The target is Immunity protein 42, from Enterobacterales.

Target sequence: MKHIGFYGGSSIVELGSASEMAHFFSVLNKQIHDVNDQKILSQFYQKYLHLHELEEASSLMTQLRQGLSEELKYRFFRYFEGMEHCIKSAQGFHEDWGIYKPVRIVITDMPDFMTDRDRPLEQYDALGPHDPPFWSR

Starting binder sequence: MTYDEMLAALVSGDPARSREAFRYVVHNSPSSEEADATLRRLYRDLLKTGKENAIRVFRAHYRRARAYMAWRASQ

This is the structural model for those sequences.
């Protein structure tokens, strides 16, 4: 079973299954009417976020979250919190140490991200700029 | 920076001053193990102050410093 995580700076945060996260992004995509917002959102699930995009990406996720029903806000709470945590971690890590590795989806068969936070990102299957969406893998 | 100067920076709770202290320890310790030992000693002294905001700032910097040192070792 493939597990979906999110990487940012010093953190990998466990999100959910590929089907759950595909549903999450499908719901968010339905709220988008602006071409630029559509591009930014797509980078969460089939590419990665560049450092200069992080503020806009965070603002977009806040706006999309606020546009959801109360039921969906509750259901997706952990996904929003996990991704925001990673974005903030990437910003803080870059500010502290001058290093930026792109914020992105990571994919693994390992069911427990929480037991080993010291593993380098290179040990996870991470999406690149030309990879299809995570749900097609 | 002396130990007392580093501790004063951390006690201030100012993220920029805390960052300076963390950078100093990580770059000027002979090893990551010694850097970590120094940071843990500073943390114990910081906890004695009870300054909750400063402690919160320290924890965020400490986590990122640990990740940086691990990343550096893997390169």

All structures and effects described here are computed predictions, judged at the binding interface, rather than measurements.

Q: Binder Tyr68 packs against target Phe93, Trp97 and Ile99, while binder Ala65 grazes Trp97. What do Ala65Leu and Tyr68Leu do together?

A: The variant is a far poorer predicted binder than its parent, the starting design, and has no reliable pose. Losing the aromatic ring or crowding position 65 could be responsible.

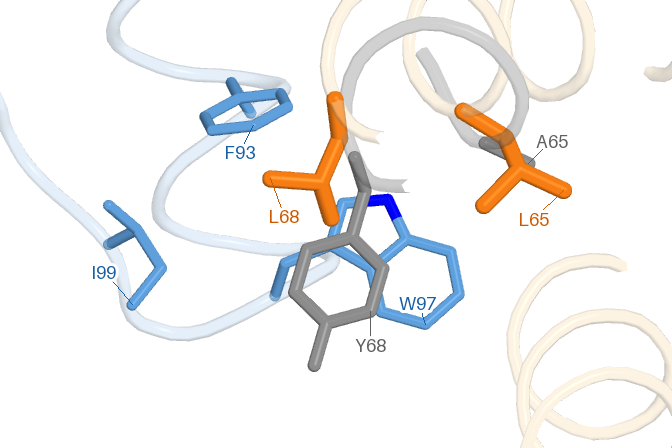
Tyr68Leu and Ala65Leu overlaid on the parent's pose near Phe93, Trp97 and Ile99, with old side chains gray, new ones orange and target residues blue. Each close-up shows one of several predicted models, with close polar atoms joined by dashes; only those that persist from model to model count as bonds in the text.

Q: Binder Arg23 hydrogen-bonds to the backbone of target Glu95 and Asp96 and lies against Trp97; binder Ala67 touches target Ser10. How do Arg23Val and Ala67His fare?

A: They are predicted to weaken binding greatly, and the pose becomes uncertain. Valine cannot make arginine's hydrogen bonds, though histidine's bulk may also matter.

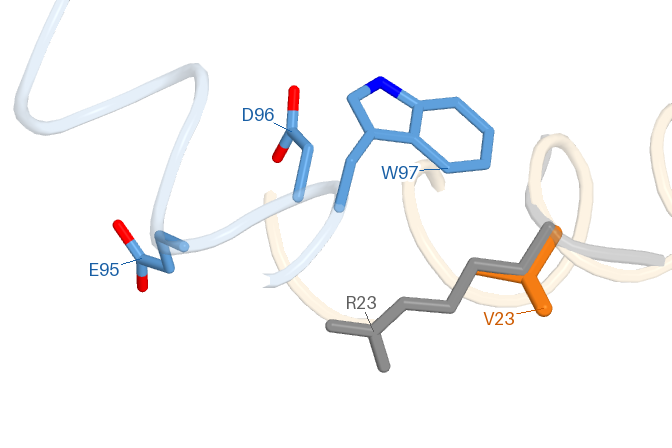
Arg23Val overlaid on the parent's pose, by target Glu95, Asp96 and Trp97.

Q: What if the same arginine becomes isoleucine, Arg23Ile, while the alanine near target Trp97 becomes lysine, Ala65Lys?

A: The pair is predicted to be strongly deleterious, with no dependable pose. Isoleucine also lacks arginine's reach and hydrogen-bond donors, but the lysine could share the blame.

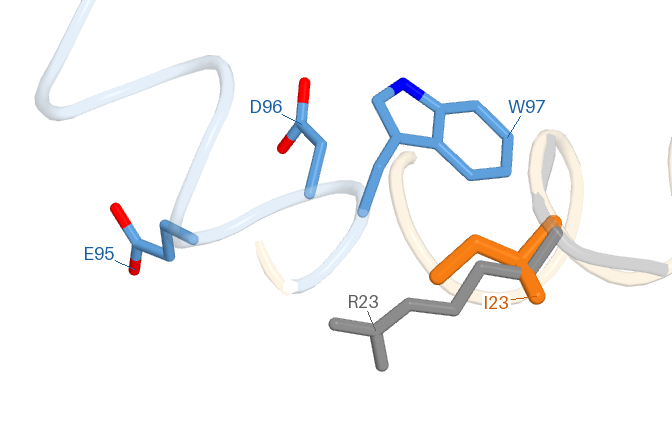
Arg23Ile overlaid on the parent's pose, by target Glu95, Asp96 and Trp97.

Q: Binder Arg19 forms salt bridges with target Glu95 and Asp96, and binder Trp71 rests on target Ile99. What follows from Arg19Lys with Trp71Tyr?

A: This is a poorer predicted binder, without a trustworthy pose. Both substitutions keep their chemical class, but a smaller charged tip or ring may cover the target less well.

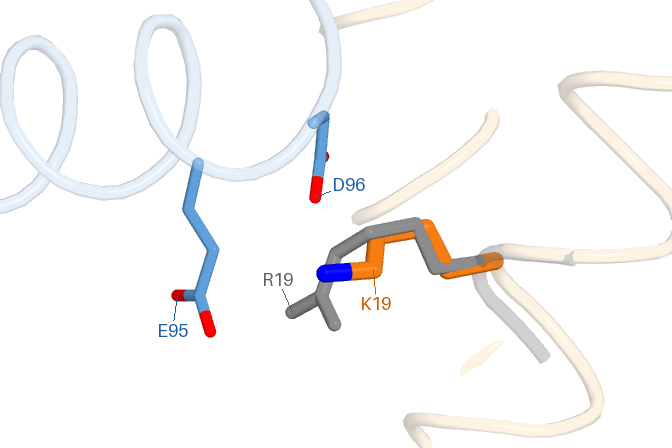
Arg19Lys beside target Glu95 and Asp96.

Q: What does Arg19Lys do alone at those two acidic target residues?

A: It is predicted to weaken binding, again leaving the pose unsettled. This parent may rely on arginine's broad guanidinium group to span both carboxylates.

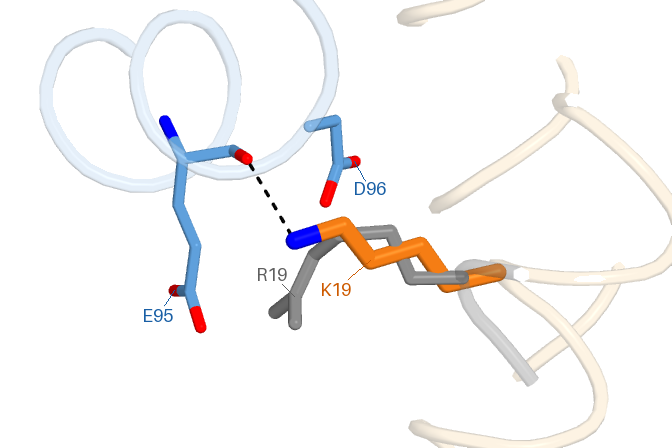
Arg19Lys with target Glu95 and Asp96.

Q: And if Arg19Glu reverses the charge facing target Glu95 and Asp96?

A: The variant is a much poorer predicted binder, and no convincing pose emerges. Repulsion between carboxylates is the likely cause.

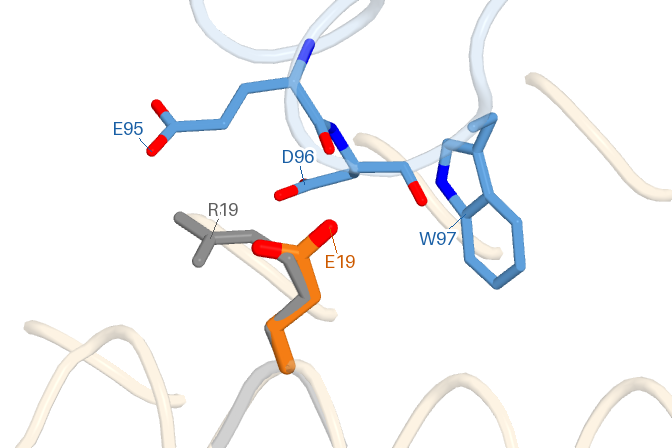
Arg19Glu overlaid on the parent's pose, by target Glu95, Asp96 and Trp97.

Q: Binder Ala65 only brushes target Trp97. What happens with Ala65Met alone?

A: It is predicted to be strongly deleterious, and the binder cannot be placed reliably. There is probably little room here, which could also help explain the leucine and lysine variants.

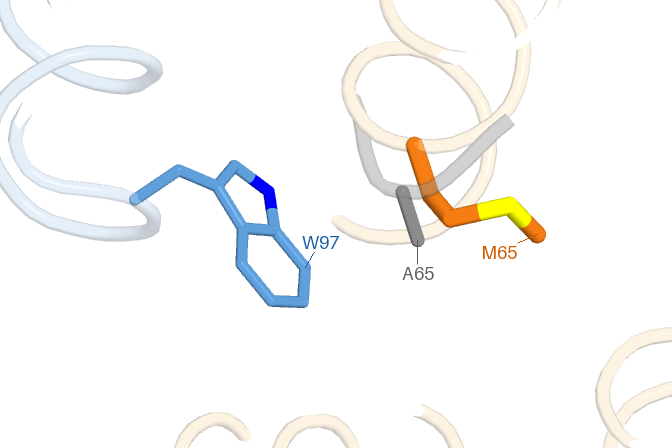
Ala65Met overlaid on the parent's pose, by target Trp97.

Q: Binder His61 makes only faint contact with target Asp96. How does His61Lys compare?

A: It is a better predicted binder and becomes the parent. Lys61 forms a salt bridge with Asp96, probably because it is longer and more dependably charged than histidine.

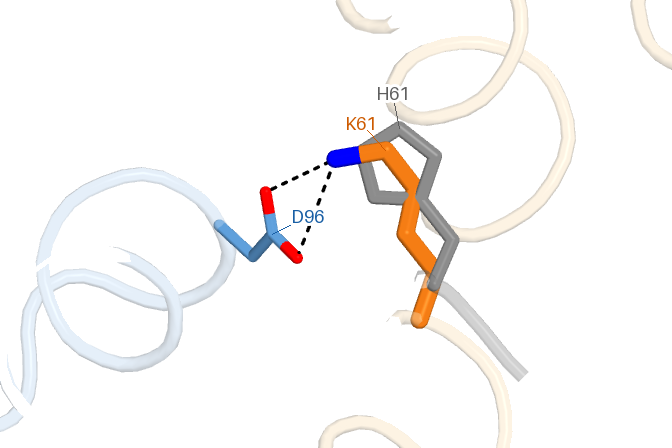
His61Lys beside target Asp96.

Q: With Lys61 in place, binder Arg19 still pairs with target Glu95 and Asp96. What does Arg19Lys do now?

A: It is predicted to be neutral, so the parent stays. Lys19 makes a salt bridge and a backbone hydrogen bond with Glu95 and touches Asp96, while binder Arg23 loses its bond to Glu95. Lys61 may now cover Asp96 well enough to make Arg19 dispensable.

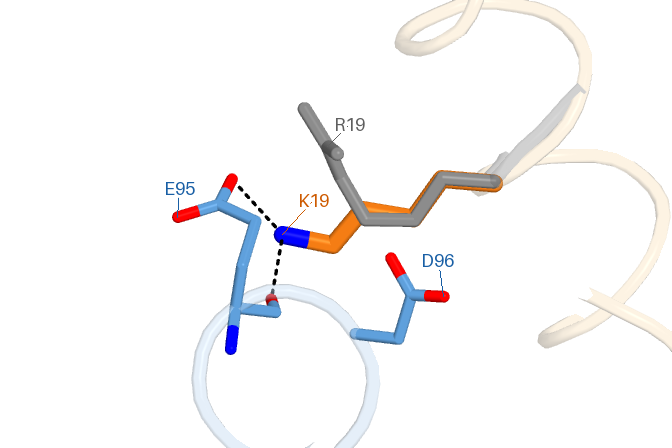
Arg19Lys next to target Glu95 and Asp96.

Q: Binder Arg63 skims target Ser10, His85 and Asp116. Binder Arg64 lies on target Gly92 and Phe93 and forms a salt bridge with Asp96. What about Arg63His with Arg64His?

A: The pair is predicted to strengthen binding, and both are carried forward. His63 just grazes Ser10. His64 gives up the salt bridge but hydrogen-bonds to Ser10 and packs against Ser89, Gly92 and Phe93, while Lys61 settles against Asp96. A compact polar ring may suit that surface, though this variant cannot separate the substitutions.

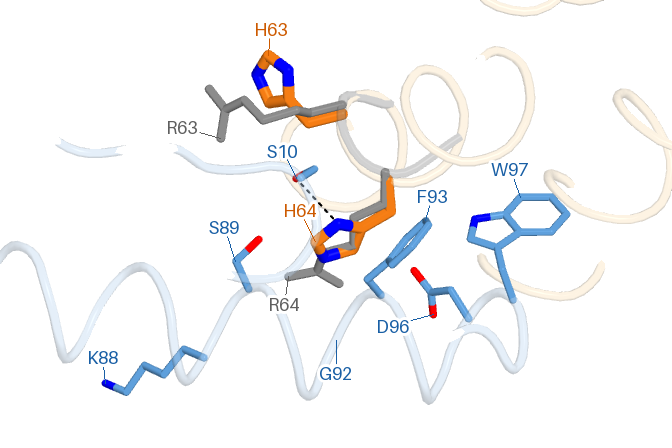
Arg64His and Arg63His amid target residues including Ser10, Ser89, Gly92, Phe93 and Asp96.

Q: Binder Arg19 pairs with target Glu95 and Asp96, and binder Tyr68 covers Phe93, Trp97 and Ile99. How do Arg19Met and Tyr68Phe fare?

A: Predicted binding is about unchanged, and the parent is kept. Phe68 has the same partners, suggesting that the hydroxyl is optional. Met19 packs against Asp96 and Trp97, and His64 gains a hydrogen bond to Phe93's backbone. These may offset the loss of the salt bridges at position 19, Arg23's backbone bonds and binder His27's contact with Trp97.

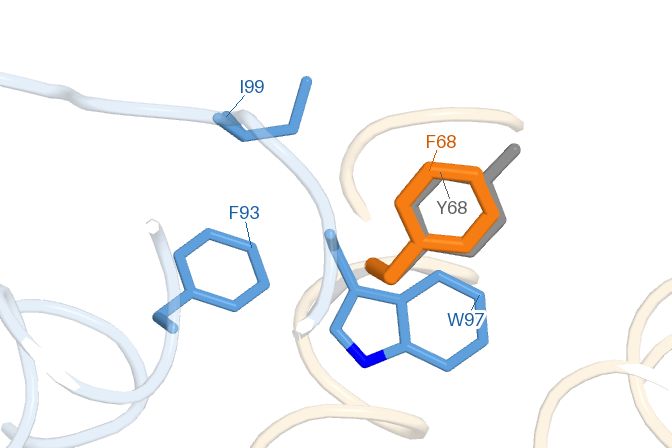
Tyr68Phe by target Phe93, Trp97 and Ile99, with the parent overlaid on the new pose.

Q: In this parent, binder His27 and Ala65 both pack against target Trp97. What do His27Tyr and Ala65Tyr do?

A: They are predicted to be deleterious. Tyr27 keeps its contact, but Tyr65 hardly reaches Trp97. That fits a preference for a small residue at 65, without clearing Tyr27.

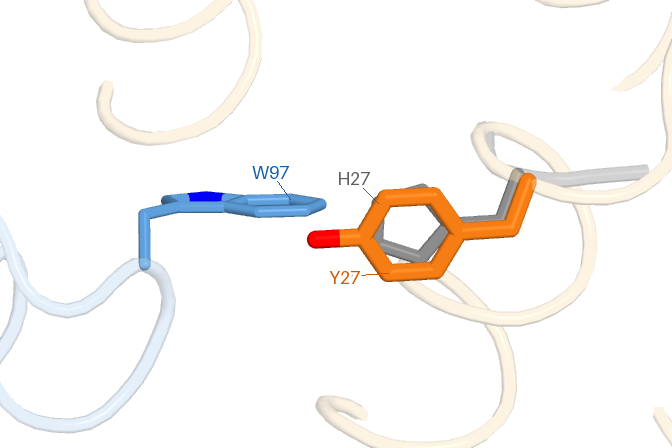
His27Tyr by target Trp97, with the parent overlaid on the new pose.

Q: Binder Ser18 and Ser29 have no consistent contact with the target. What is the effect of Ser18Gln with Ser29Thr?

A: The pair is predicted to be neutral and is not kept. Neither new residue engages the target, which probably explains the indifference.

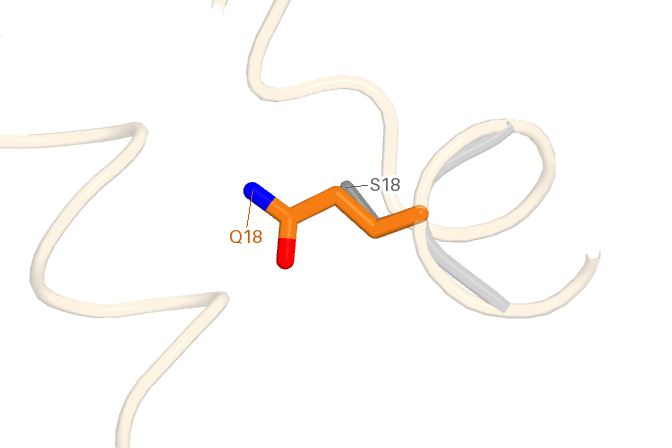
Ser18Gln with the parent overlaid on the new pose, and no target residue near enough to draw.

Q: Binder Arg19 bridges target Glu95 and Asp96, and binder Ala67 sits against Ser10 and Phe93. What comes of Arg19Trp with Ala67Ser?

A: The result is a far poorer predicted binder. Ser67 keeps alanine's partners. Trp19 touches Asp96 and hydrogen-bonds to its backbone, but the salt bridges at 19, Arg23's backbone bonds and Ala65's packing on Trp97 disappear. The methionine variant tolerated similar losses, so tryptophan's bulk or serine's polarity may be the problem.

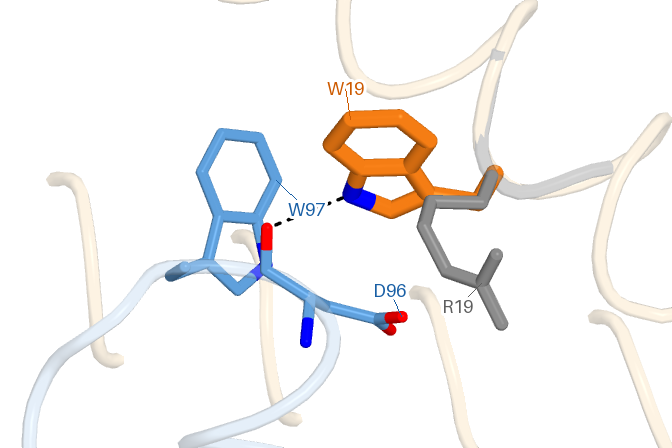
Arg19Trp by target Asp96 and Trp97, with the parent overlaid on the new pose.

Q: Binder His63 skims target Ser10, and Arg19 still pairs with Glu95 and Asp96. How does Arg19Lys with His63Arg compare?

A: This variant is a better predicted binder and becomes the parent. The restored Arg63 packs against target Asp116, where positive charge is plausibly welcome. Lys19 again binds Glu95 by salt bridge and backbone hydrogen bond, as Arg23 loses its bond there. Neither substitution can be credited alone. However, this design differs from the earlier neutral Arg19Lys variant only by His64, which points to that histidine being helpful.

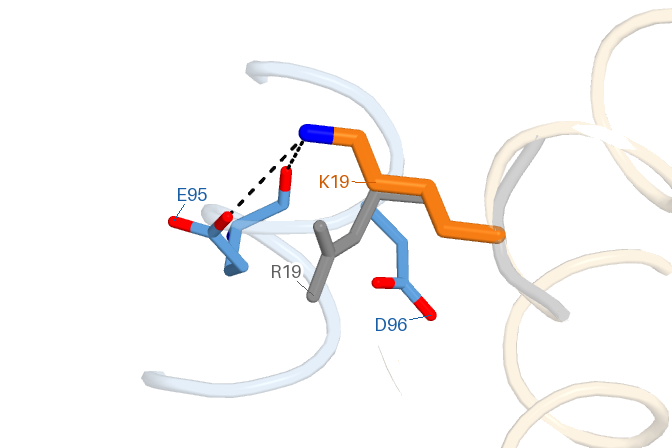
Arg19Lys by target Glu95 and Asp96, with the parent overlaid on the new pose.

Q: Binder His27 leans on target Trp97, and Ala67 on Ser10 and Phe93. What do His27Val and Ala67Asp do?

A: They are predicted to weaken binding sharply. Val27 loses steady contact with the target, and Arg23 loses its bond to Asp96's backbone. Asp67 keeps the same neighbours, but a charge pressed against Phe93 may be costly.

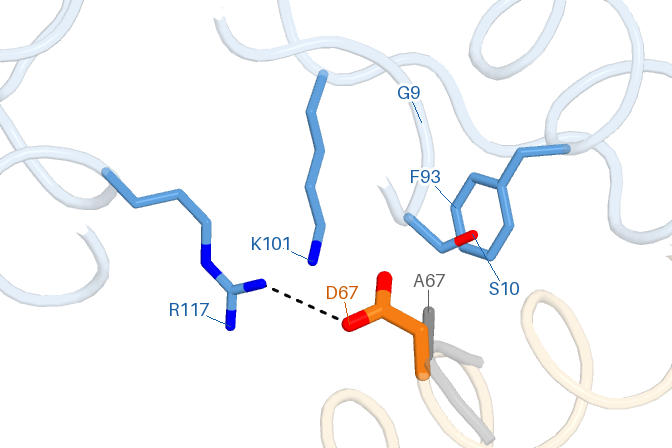
Ala67Asp among target residues including Ser10, Phe93 and Lys101.

Q: Binder Arg63 contacts target Asp116, and Tyr68 spans Phe93, Trp97 and Ile99. What happens with Arg63Tyr and Tyr68Trp?

A: The pair is predicted to be strongly deleterious. Tyr63 lies against target Arg117 instead. Trp68 keeps tyrosine's partners, but His27 comes away from Trp97. The larger ring may disturb that packing, though the contacts do not settle the cause.

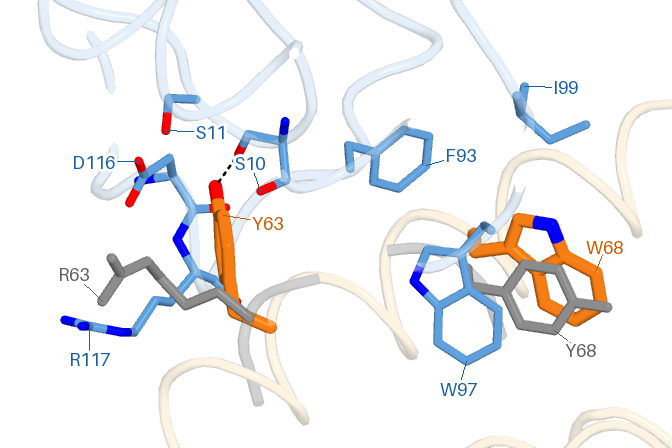
Tyr68Trp and Arg63Tyr near target Phe93, Trp97, Ile99, Asp116 and Arg117.

Q: Binder His64 hydrogen-bonds to target Ser10 and packs against Ser89, Gly92 and Phe93, while Ala67 touches Ser10 and Phe93. How do His64Arg and Ala67Gly fare?

A: The variant is a much poorer predicted binder, and its pose shifts. Arg64 regains the Asp96 salt bridge but loses Ser10 and Ser89, and Gly67 scarcely meets its neighbours. Both may loosen this patch, and glycine could also destabilize the helix.

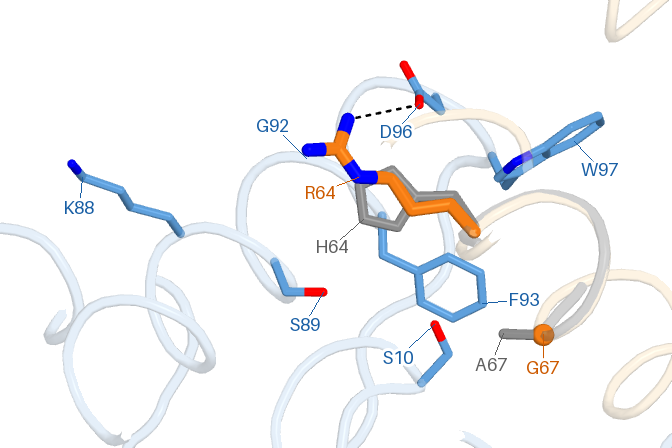
His64Arg and Ala67Gly near target Ser10, Ser89, Gly92, Phe93 and Asp96, with the parent overlaid on the new pose.

The best design carries Arg19Lys, His61Lys and Arg64His. It is a far better predicted binder than the starting design, with a confidently modelled interface.

Final binder sequence: MTYDEMLAALVSGDPARSKEAFRYVVHNSPSSEEADATLRRLYRDLLKTGKENAIRVFRAKYRHARAYMAWRASQ

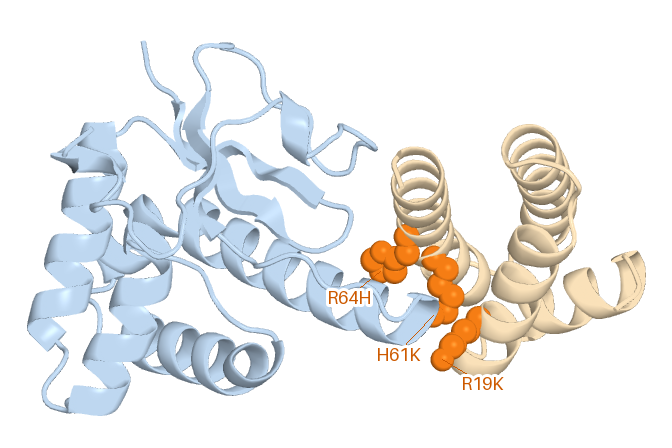
The whole final complex, with the target pale blue, the binder pale orange and side chains that differ from the start as orange spheres.

The predictions favor positive charge facing target Glu95 and Asp96, especially lysine at binder position 61. Arginine or lysine suits position 19 once Lys61 is present, and Arg23 supplies a hydrogen bond to the target's backbone. They also favor histidine at 64 against target Ser10, Ser89, Gly92 and Phe93, and the best design keeps Arg63 beside Asp116.

The target's hydrophobic patch of Phe93, Trp97 and Ile99 appears to want tyrosine or phenylalanine at binder position 68, flanked by Val26, His27 and Trp71, with alanines at 65 and 67.

The clearest things to avoid are negative charge at 19 and a larger side chain at 65. Replacing Arg23, His27 or Ala67, or putting leucine or tryptophan at 68, is also disfavored, though those changes were only tested in pairs.